# Fitting a minibinder to an exposed edge of a Rhizobium DUF1064 protein

An exposed stretch of protein backbone offers hydrogen bonds, but water already satisfies them. A binder has to replace that water while accommodating the surrounding side chains, which at this site mix aromatic rings with positively charged arginine and lysine. The target is a DUF1064 domain-containing protein from Rhizobium, and the binder is a 64-residue miniprotein.

Target sequence: MSKPKRSKFRNEPVVIDGIRFDSKKEGNRWLELKALERAGEISHLVRQPKFYLFGSKGPVLMKSARYPNGRRATWRGDFAYFCSRRNKRICEDVKGMRTDMYLLKKASVLACYPGLEIVEI

Starting binder: MILEGYKVKFSKYKNKDGTYTLYIELYNKKTDKAIIIFLTYEDSPPPKEEVFKLIKEILKEEEE

Folding the sequences together gives this model.
């Protein structure tokens, strides 16, 4: 009995600079951003920025059976940096799927921090 | 400044609606990862003691 071969090559992990990335696209973007930082075009480059979400009444809490009193809600992008030419902090997301959950989380973090720009790569 | 192995950076931004945002970045030099916290206020920033208490609580939560 034959079975279908793999169709998952699109998300093959890579290692660059000792860092494991979920795809070549993500890893290559890191290298591009590192070069821009070295050139002075951007600053404060970080990866996997985790944003803690705050509403008007304090932290956004996520309750579950495991955390009945709640854990602080977060959103995580792939990269973040300050772009000098645009005078803006930019967060990049190199993921290809725009699910309803992704769109809601993106809108939520932009509502919490109006100075943030999220760019899909 | 360094706190519990993180490089801590503070920035202040004025928002279009006249409020302010205290931007807090906790950067891990070993991994290049960061934790980012935004605190919005109208006139006076949160007291420094409350800000550092929040940072310590978040870092403890991250160890879990």
């Amino acid at each position: 009995m034959s079975k279908p071969k793999r169709s998952k090559f699109r998300n093959e992990p890579v290692v660059i600079d000792g860092i494991r990335f979920d795809s070549k696209k993500e890893g290559n973007r890191w290298l591009e951003l590192k070069a821009l930082e070295r050139a002075g075009e951007i600053s404060h480059l970080v990866r996997q920025p985790k944003f803690y979400l705050f509403g008007s009444k304090g932290p956004v809490l996520m309750k579950s059976a495991r955390y009945p009193n709640g854990r602080r809600a977060t959103w995580r992008g792939d990269f973040a940096y300050f772009c000098s030419r645009r005078n803006k902090r930019i967060c990049e997301d190199v993921k290809g799927m725009r699910t309803d959950m992704y769109l809601l989380k993106k809108a939520s973090v932009l509502a919490c921090y109006p100075g943030l720009e999220i760019v899909e790569i | 400044m360094i706190l519990e192995g993180y490089k801590v950076k503070f920035s202040k931004y004025k928002n279009k609606d006249g409020t302010y945002t205290l931007y807090i970045e906790l950067y891990n030099k070993k991994t290049d990862k960061a934790i980012i916290i935004f605190l919005t206020y109208e006139d006076s920033p949160p007291p420094k003691e409350e800000v550092f208490k929040l940072i310590k609580e978040i870092l403890k939560e991250e160890e879990e």

All structures here are computed, and every change in binding reflects a prediction for that variant rather than a measurement.

In the starting model, the binder's fourth strand pairs its backbone with target R47, K50 and Y52. Its second and third strands reach target H44, V46, R89 and Y113, while its helix meets target K50, Y52, F54 and R72. Each step mutates the template, meaning the best design so far.

## Step 1: E25V/A34Y/I58Y

Binder E25, on the third strand, grazes target H44, V46 and R89. A34, on the fourth, rests against target V46 and pairs with the backbone of K50, while I58 in the helix contacts target Y52. Were the binder to take on E25V/A34Y/I58Y, the predicted result would be a large loss of binding.

No reliable bound arrangement emerges, so there are no new contacts to read. A tyrosine at 34 may crowd the paired backbones, but any of the three mutations could contribute. The starting design remains the template.

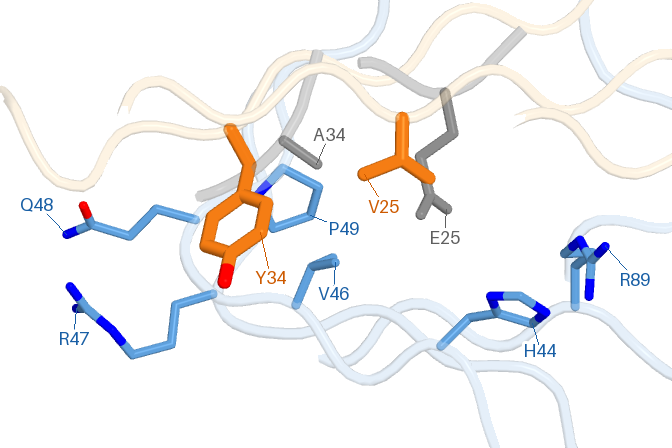
A34Y and E25V near target H44, V46, R47 and R89, with old side chains in gray, new ones in orange and target residues in blue. Throughout, dashed lines are the polar contacts of just the one model drawn; some don't hold up in repeat predictions, and the text doesn't count them.

## Step 2: D32H

Binder D32 begins the fourth strand, touching target W30 and R47 and pairing with the latter's backbone. D32H seems to enhance predicted affinity.

Histidine keeps those contacts and adds target I19, although binder F38 loses touch with target F51. A ring probably suits this partly nonpolar patch better than a carboxylate, which is costly to strip of water. D32H enters the template.

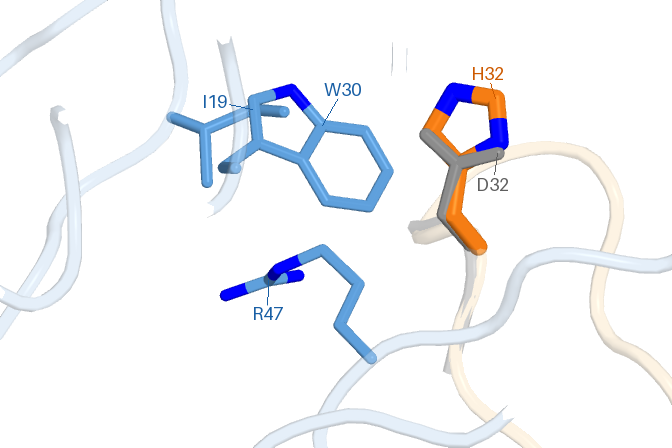
D32H beside target I19, W30 and R47.

## Step 3: Y23Q/F38Y/L39I

On the binder's third strand, Y23 lies against target R89. On the fourth, F38 contacts target Y113 and L39 contacts target F54. Y23Q/F38Y/L39I greatly weakens modelled binding to the target.

Y38 retains the Y113 contacts, but Q23 hardly reaches R89 and I39 has no stable partner. Binder L54 also leaves target F54. The lost packing plausibly outweighs new hydrogen bonds to target Q48 and Y113. None of these mutations is kept.

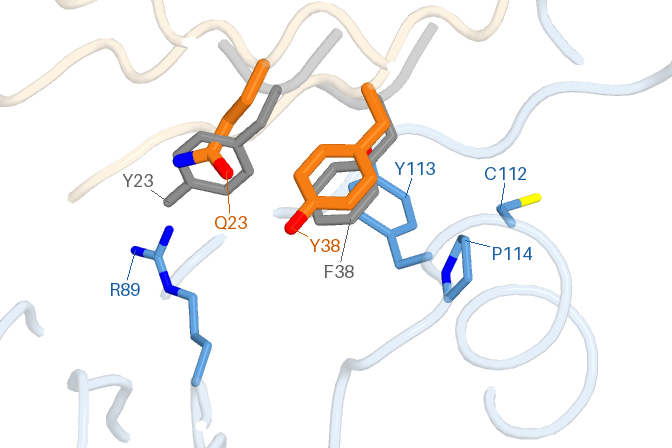
F38Y and Y23Q with target R89, C112, Y113 and P114.

## Step 4: E25D

Binder E25 only brushes target H44 and V46, and aspartate offers the same charge on a shorter arm. Were the binder to adopt E25D, a large loss of binding would be expected.

The contacts do not explain this: D25 gains a salt bridge to target R89, and binder I36 and F38 gain packing. Perhaps holding a charge nearer the sheet costs more in dehydration than the bridge repays. The template keeps E25.

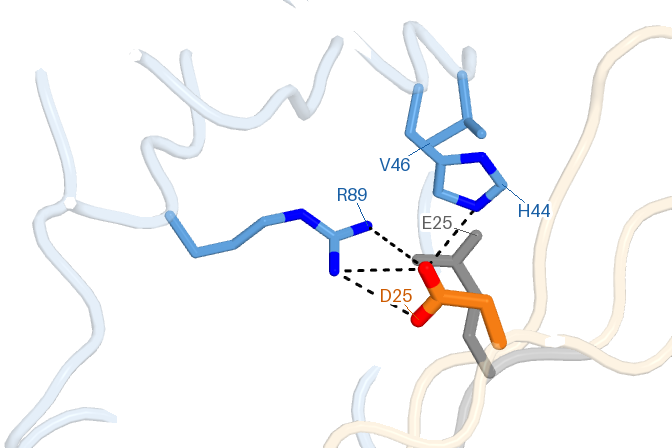
E25D among target H44, V46 and R89.

## Step 5: F38Y

Binder F38 leans on target Y113 and hydrogen-bonds to it through its own backbone. Taken alone, F38Y seems to leave computed affinity about intact.

Tyrosine preserves both interactions and also touches target F51. Since the hydroxyl is tolerated, the predicted loss in step 3 more likely involves Y23Q, L39I or both. The template is unchanged.

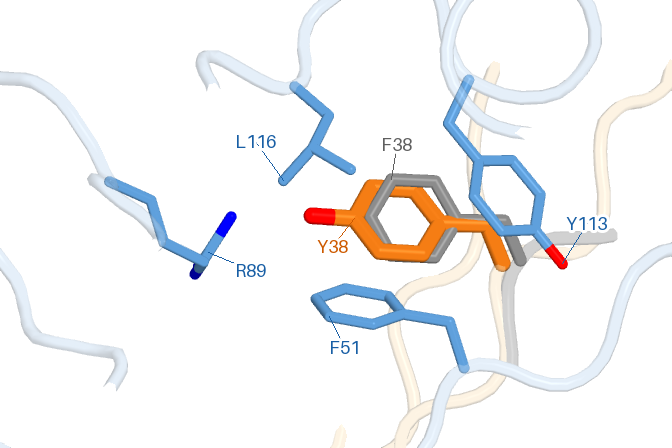
F38Y with target F51, R89, Y113 and L116.

## Step 6: E25Q

This mutation removes the charge from binder E25, at the fringe of target H44 and V46, while keeping its length. E25Q leaves predicted binding essentially unchanged.

Q25 merely skims V46. The glutamate's charge appears to bring little net benefit, and a neutral polar group does no better. E25Q is not carried forward.

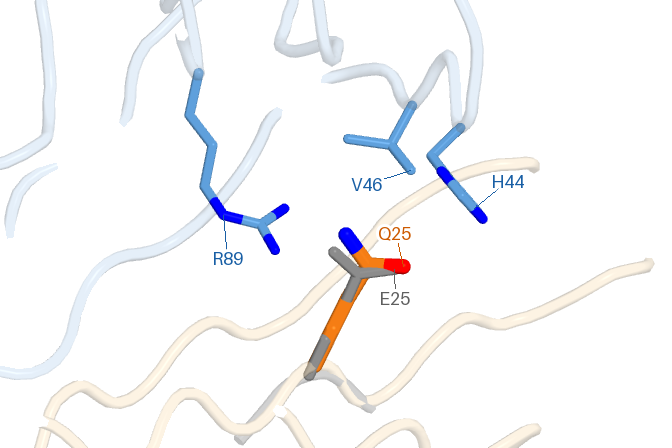
E25Q near target H44, V46 and R89.

## Step 7: Y23H/I58V

Binder Y23 sits against target R89, and binder I58 against target Y52. If both were made smaller by Y23H/I58V, the modelled result would be a loss of binding.

V58 still reaches Y52, whereas H23 makes no lasting contact. Together with step 3, this suggests that position 23 needs a larger ring against the arginine, though valine may share the cost. Both mutations are set aside.

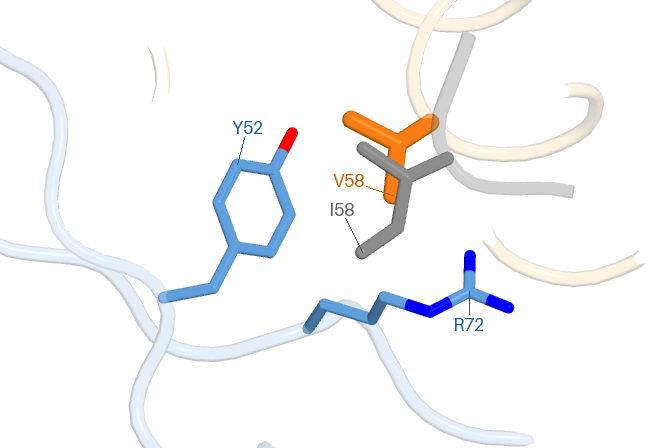
I58V beside target Y52 and R72.

## Step 8: Y27S/F38N

Two binder aromatics give way to small polar residues: Y27, on the third strand against target V46, and F38, against target Y113. Y27S/F38N appears to raise predicted affinity.

S27 scarcely touches V46. N38 keeps the Y113 interactions and adds a hydrogen bond to the backbone of target C112, while binder Y23 and I36 now engage Y113 too. Binder K33 also no longer sits close to the like charge of target R47. Smaller side chains may let the sheet settle more snugly, but neither mutation is isolated. Both join the template.

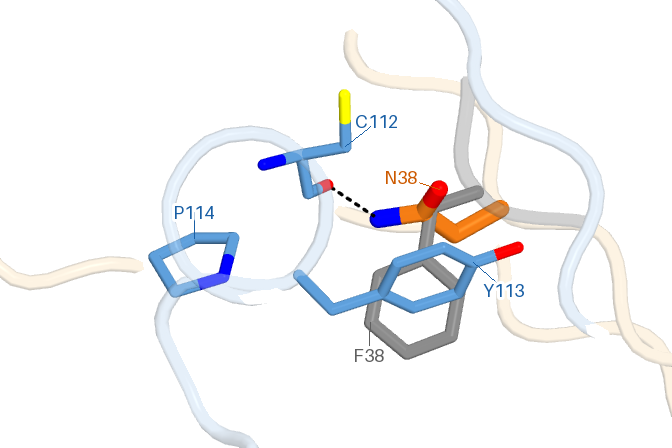
F38N with target C112, Y113 and P114.

## Step 9: Y23F/E25L/A34G

Binder Y23 now contacts target R89 and Y113. Binder E25 and A34 both touch target V46, and A34 pairs with the backbone of target R47 and K50. Y23F/E25L/A34G strengthens computed binding to the target.

F23 keeps the ring's contacts, L25 covers target H44 and V46, and G34 retains the backbone pairing while giving up V46. Leucine plausibly supplies a better nonpolar surface as glycine makes room, although their shares cannot be separated. All three enter the template, even with binder K33 back near the charge of R47.

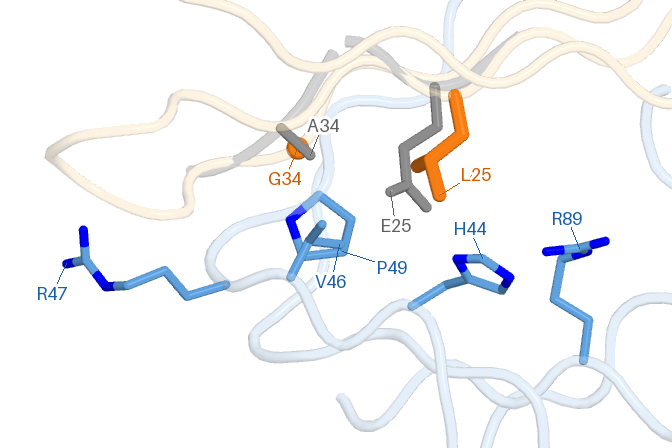
A34G and E25L with target H44, V46, R47, P49 and R89.

## Step 10: S11E

Binder S11, on the second strand, has no consistent contact with the target. Were the binder to take on S11E, little change in binding would be predicted.

E11 forms a salt bridge with target R89. Such a pair may only repay the hydration that both charges give up. The template keeps serine.

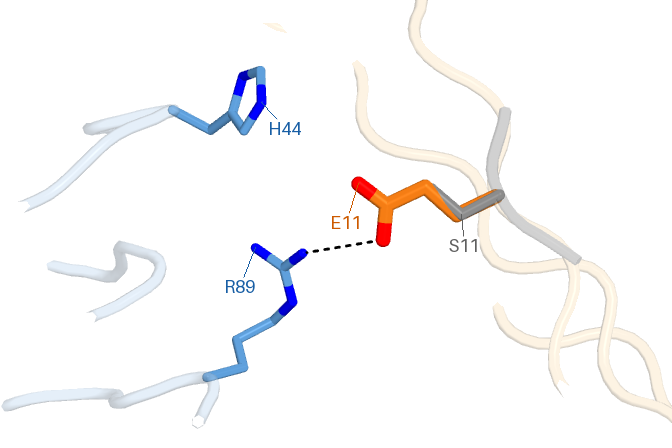
S11E near target H44 and R89.

## Step 11: I36F/T40R

Binder I36, midway along the fourth strand, nestles against target P49, F51 and Y113 and pairs with the backbone of K50 and Y52. T40, farther along that binder strand, has no regular partner. I36F/T40R seems to leave modelled affinity where it is.

F36 keeps those interactions and also reaches target V46, A80 and R89, and the backbone of binder I37 gains a hydrogen bond to Y113. R40 finds no stable contact. A longer set of neighbours evidently need not mean a better fit, and the template stands.

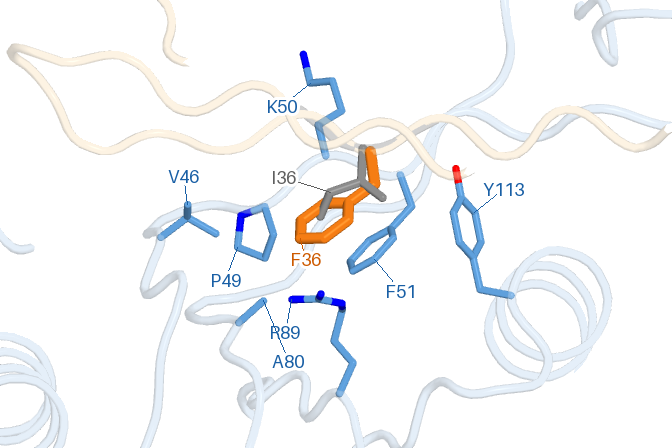
I36F among target V46, P49, F51, A80, R89 and Y113.

## Step 12: I36F

Here binder I36, against target P49, F51 and Y113, is the only residue changed. I36F weakens predicted binding to the target.

The ring makes the same contacts as in step 11, but binder N38 loses its backbone hydrogen bond to Y113. The extra bulk may displace the strand. By comparison, T40R appears to offset this cost, though no direct contact explains how. Isoleucine stays.

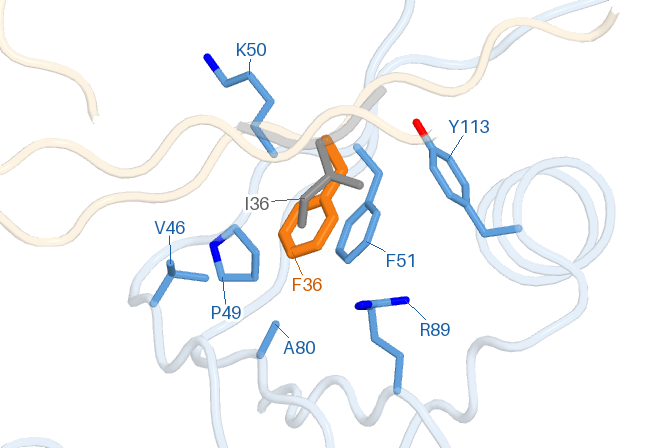
I36F with target P49, K50, F51 and Y113.

## Step 13: L39M

Binder L39 rests on target F54 from the far end of the fourth strand. With L39M, the expected result would be a loss of binding.

Methionine does not hold the contact, just as isoleucine does not in step 3. All three residues are hydrophobic, so leucine's particular shape probably matters. L39 remains in the template.

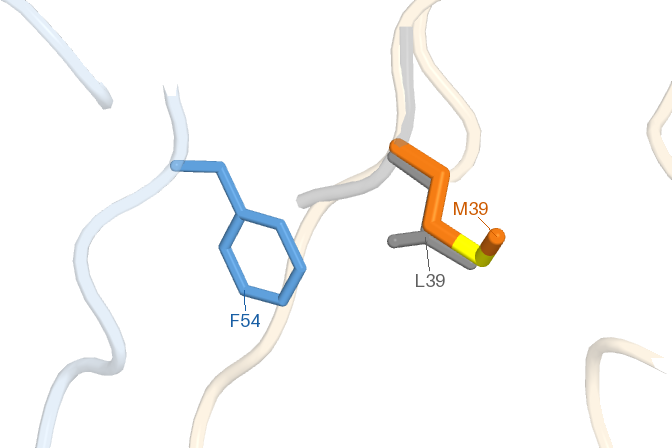
L39M beside target F54.

## Step 14: K9E

Binder K9, on the second strand, lies along target H44. Reversing its charge with K9E seems to leave predicted affinity intact.

E9 hydrogen-bonds to H44 instead. Histidine can donate or accept hydrogen bonds, which may help it tolerate either neighbour. The template retains lysine.

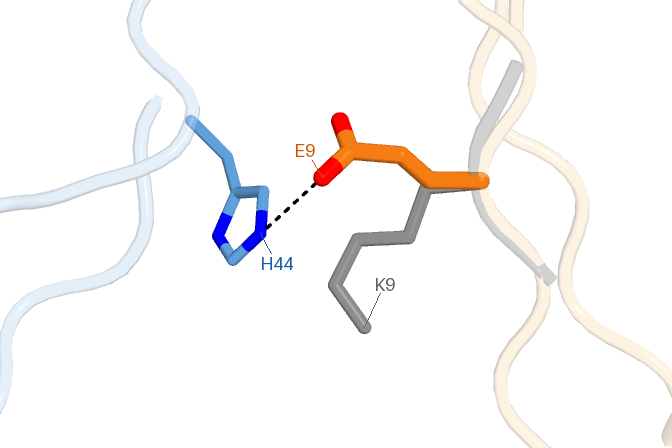
K9E beside target H44.

## Step 15: K9E/I36F/T40R

This step combines mutations at binder K9, beside target H44, at I36, against target P49, F51 and Y113, and at the unengaged T40. K9E/I36F/T40R leaves computed binding about the same.

The hydrogen bonds from binder E9 and I37 and the wider reach of F36 all recur, while binder F23 loses contact with Y113. Two roughly neutral changes show no sign of cooperating, and the combination is not kept.

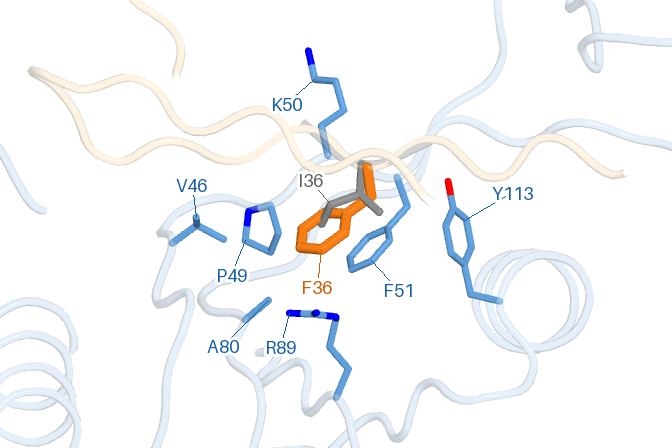
I36F surrounded by target V46, P49, F51, A80, R89 and Y113.

## Step 16: I58D

From the binder's helix, I58 presses against target Y52 and R72. Were it replaced through I58D, the predicted result would be a severe loss of binding.

D58 gains a salt bridge to target K50 and a hydrogen bond to Y52, but its neighbours pay. Binder E61 loses its bridge to R72, and E62 loses its packing with K50 and its hydrogen bond to Y52. Another carboxylate likely competes with these glutamates while removing nonpolar cover from the ring. I58 stays.

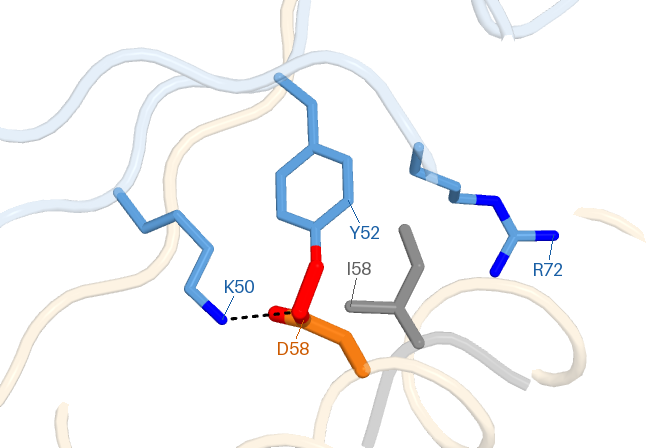
I58D with target K50, Y52 and R72.

## Step 17: G34S

Binder G34 meets the target through backbone pairing with R47 and K50. G34S seems to diminish modelled affinity sharply.

Serine keeps the pairing, touches target V46 and adds a hydrogen bond to the R47 backbone, but binder L25 loses target H44. Space here is probably tight. Alanine fits in earlier templates, whereas a slightly larger, polar side chain may disturb the packing beside leucine, a reading that also suits the tyrosine in step 1. Glycine is retained.

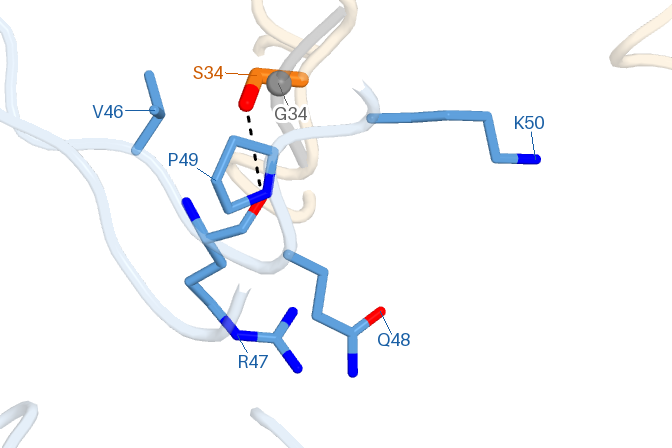
G34S alongside target V46, R47, Q48, P49 and K50.

## Step 18: I37L/N38S/E57K

On the binder's fourth strand, I37 contacts target F54 and N38 hydrogen-bonds to target C112 and Y113. In the helix, E57 forms a salt bridge with target R72. I37L/N38S/E57K weakens predicted binding to the target.

K57 puts a positive charge beside R72, and S38 keeps the bond to C112 but loses the one to Y113. L37 touches target Y52 as well as F54, yet binder L39 and L54 both leave F54. These costs plausibly outweigh new packing at target P114 and G115, though no single mutation can be blamed. The template is unchanged.

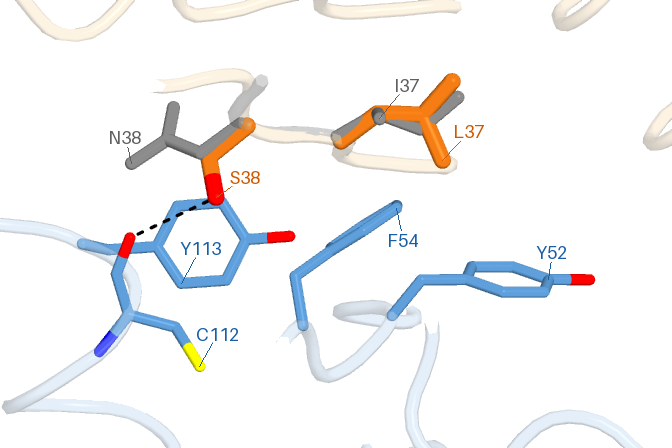
N38S and I37L with target Y52, F54, C112 and Y113.

## The resulting design and what the target asks of it

The best design is the template from step 9, carrying Y23F/E25L/Y27S/D32H/A34G/F38N. It is predicted to bind far better than the start, with a confidently modelled interface.

Final binder: MILEGYKVKFSKYKNKDGTYTLFILLSNKKTHKGIIINLTYEDSPPPKEEVFKLIKEILKEEEE

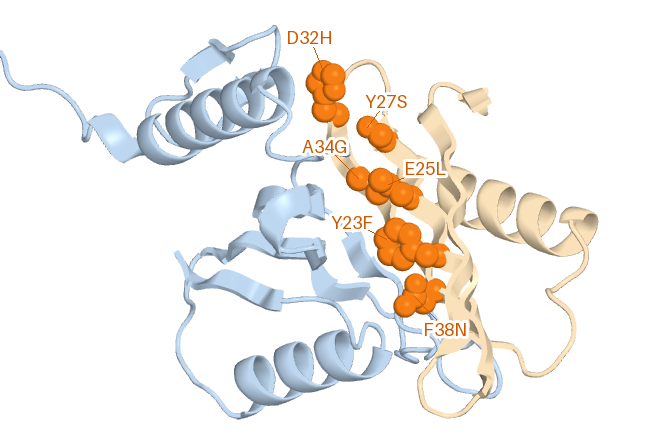
The whole final complex, with the target in pale blue, the binder in pale orange and side chains that differ from the start as orange spheres.

The predictions favor a binder strand that pairs with target R47, K50 and Y52 through positions 32, 34 and 36. They prefer histidine at 32 beside target W30, glycine at 34, and isoleucine at 36 against target P49, F51 and Y113. Around that strand, they favor a six-membered aromatic ring at 23 against target R89, leucine at 25 over target H44 and V46, and asparagine at 38 reaching the backbone of target C112. The support for these three comes from combined mutations, with N38 accompanied by S27.

Elsewhere, the favored designs cover target F54 with binder I37, L39 and L54, and target Y52 with binder I35 and I58. Glutamates at 57, 61 and 62 meet target R72 and K50.

The predictions disfavor aspartate at 25 or 58, serine at 34, methionine at 39, and phenylalanine at 36 on its own. Although the site is rich in positive charge, none of the added salt bridges improves predicted binding, so a new polar contact should be weighed against the packing and backbone pairing it might disturb.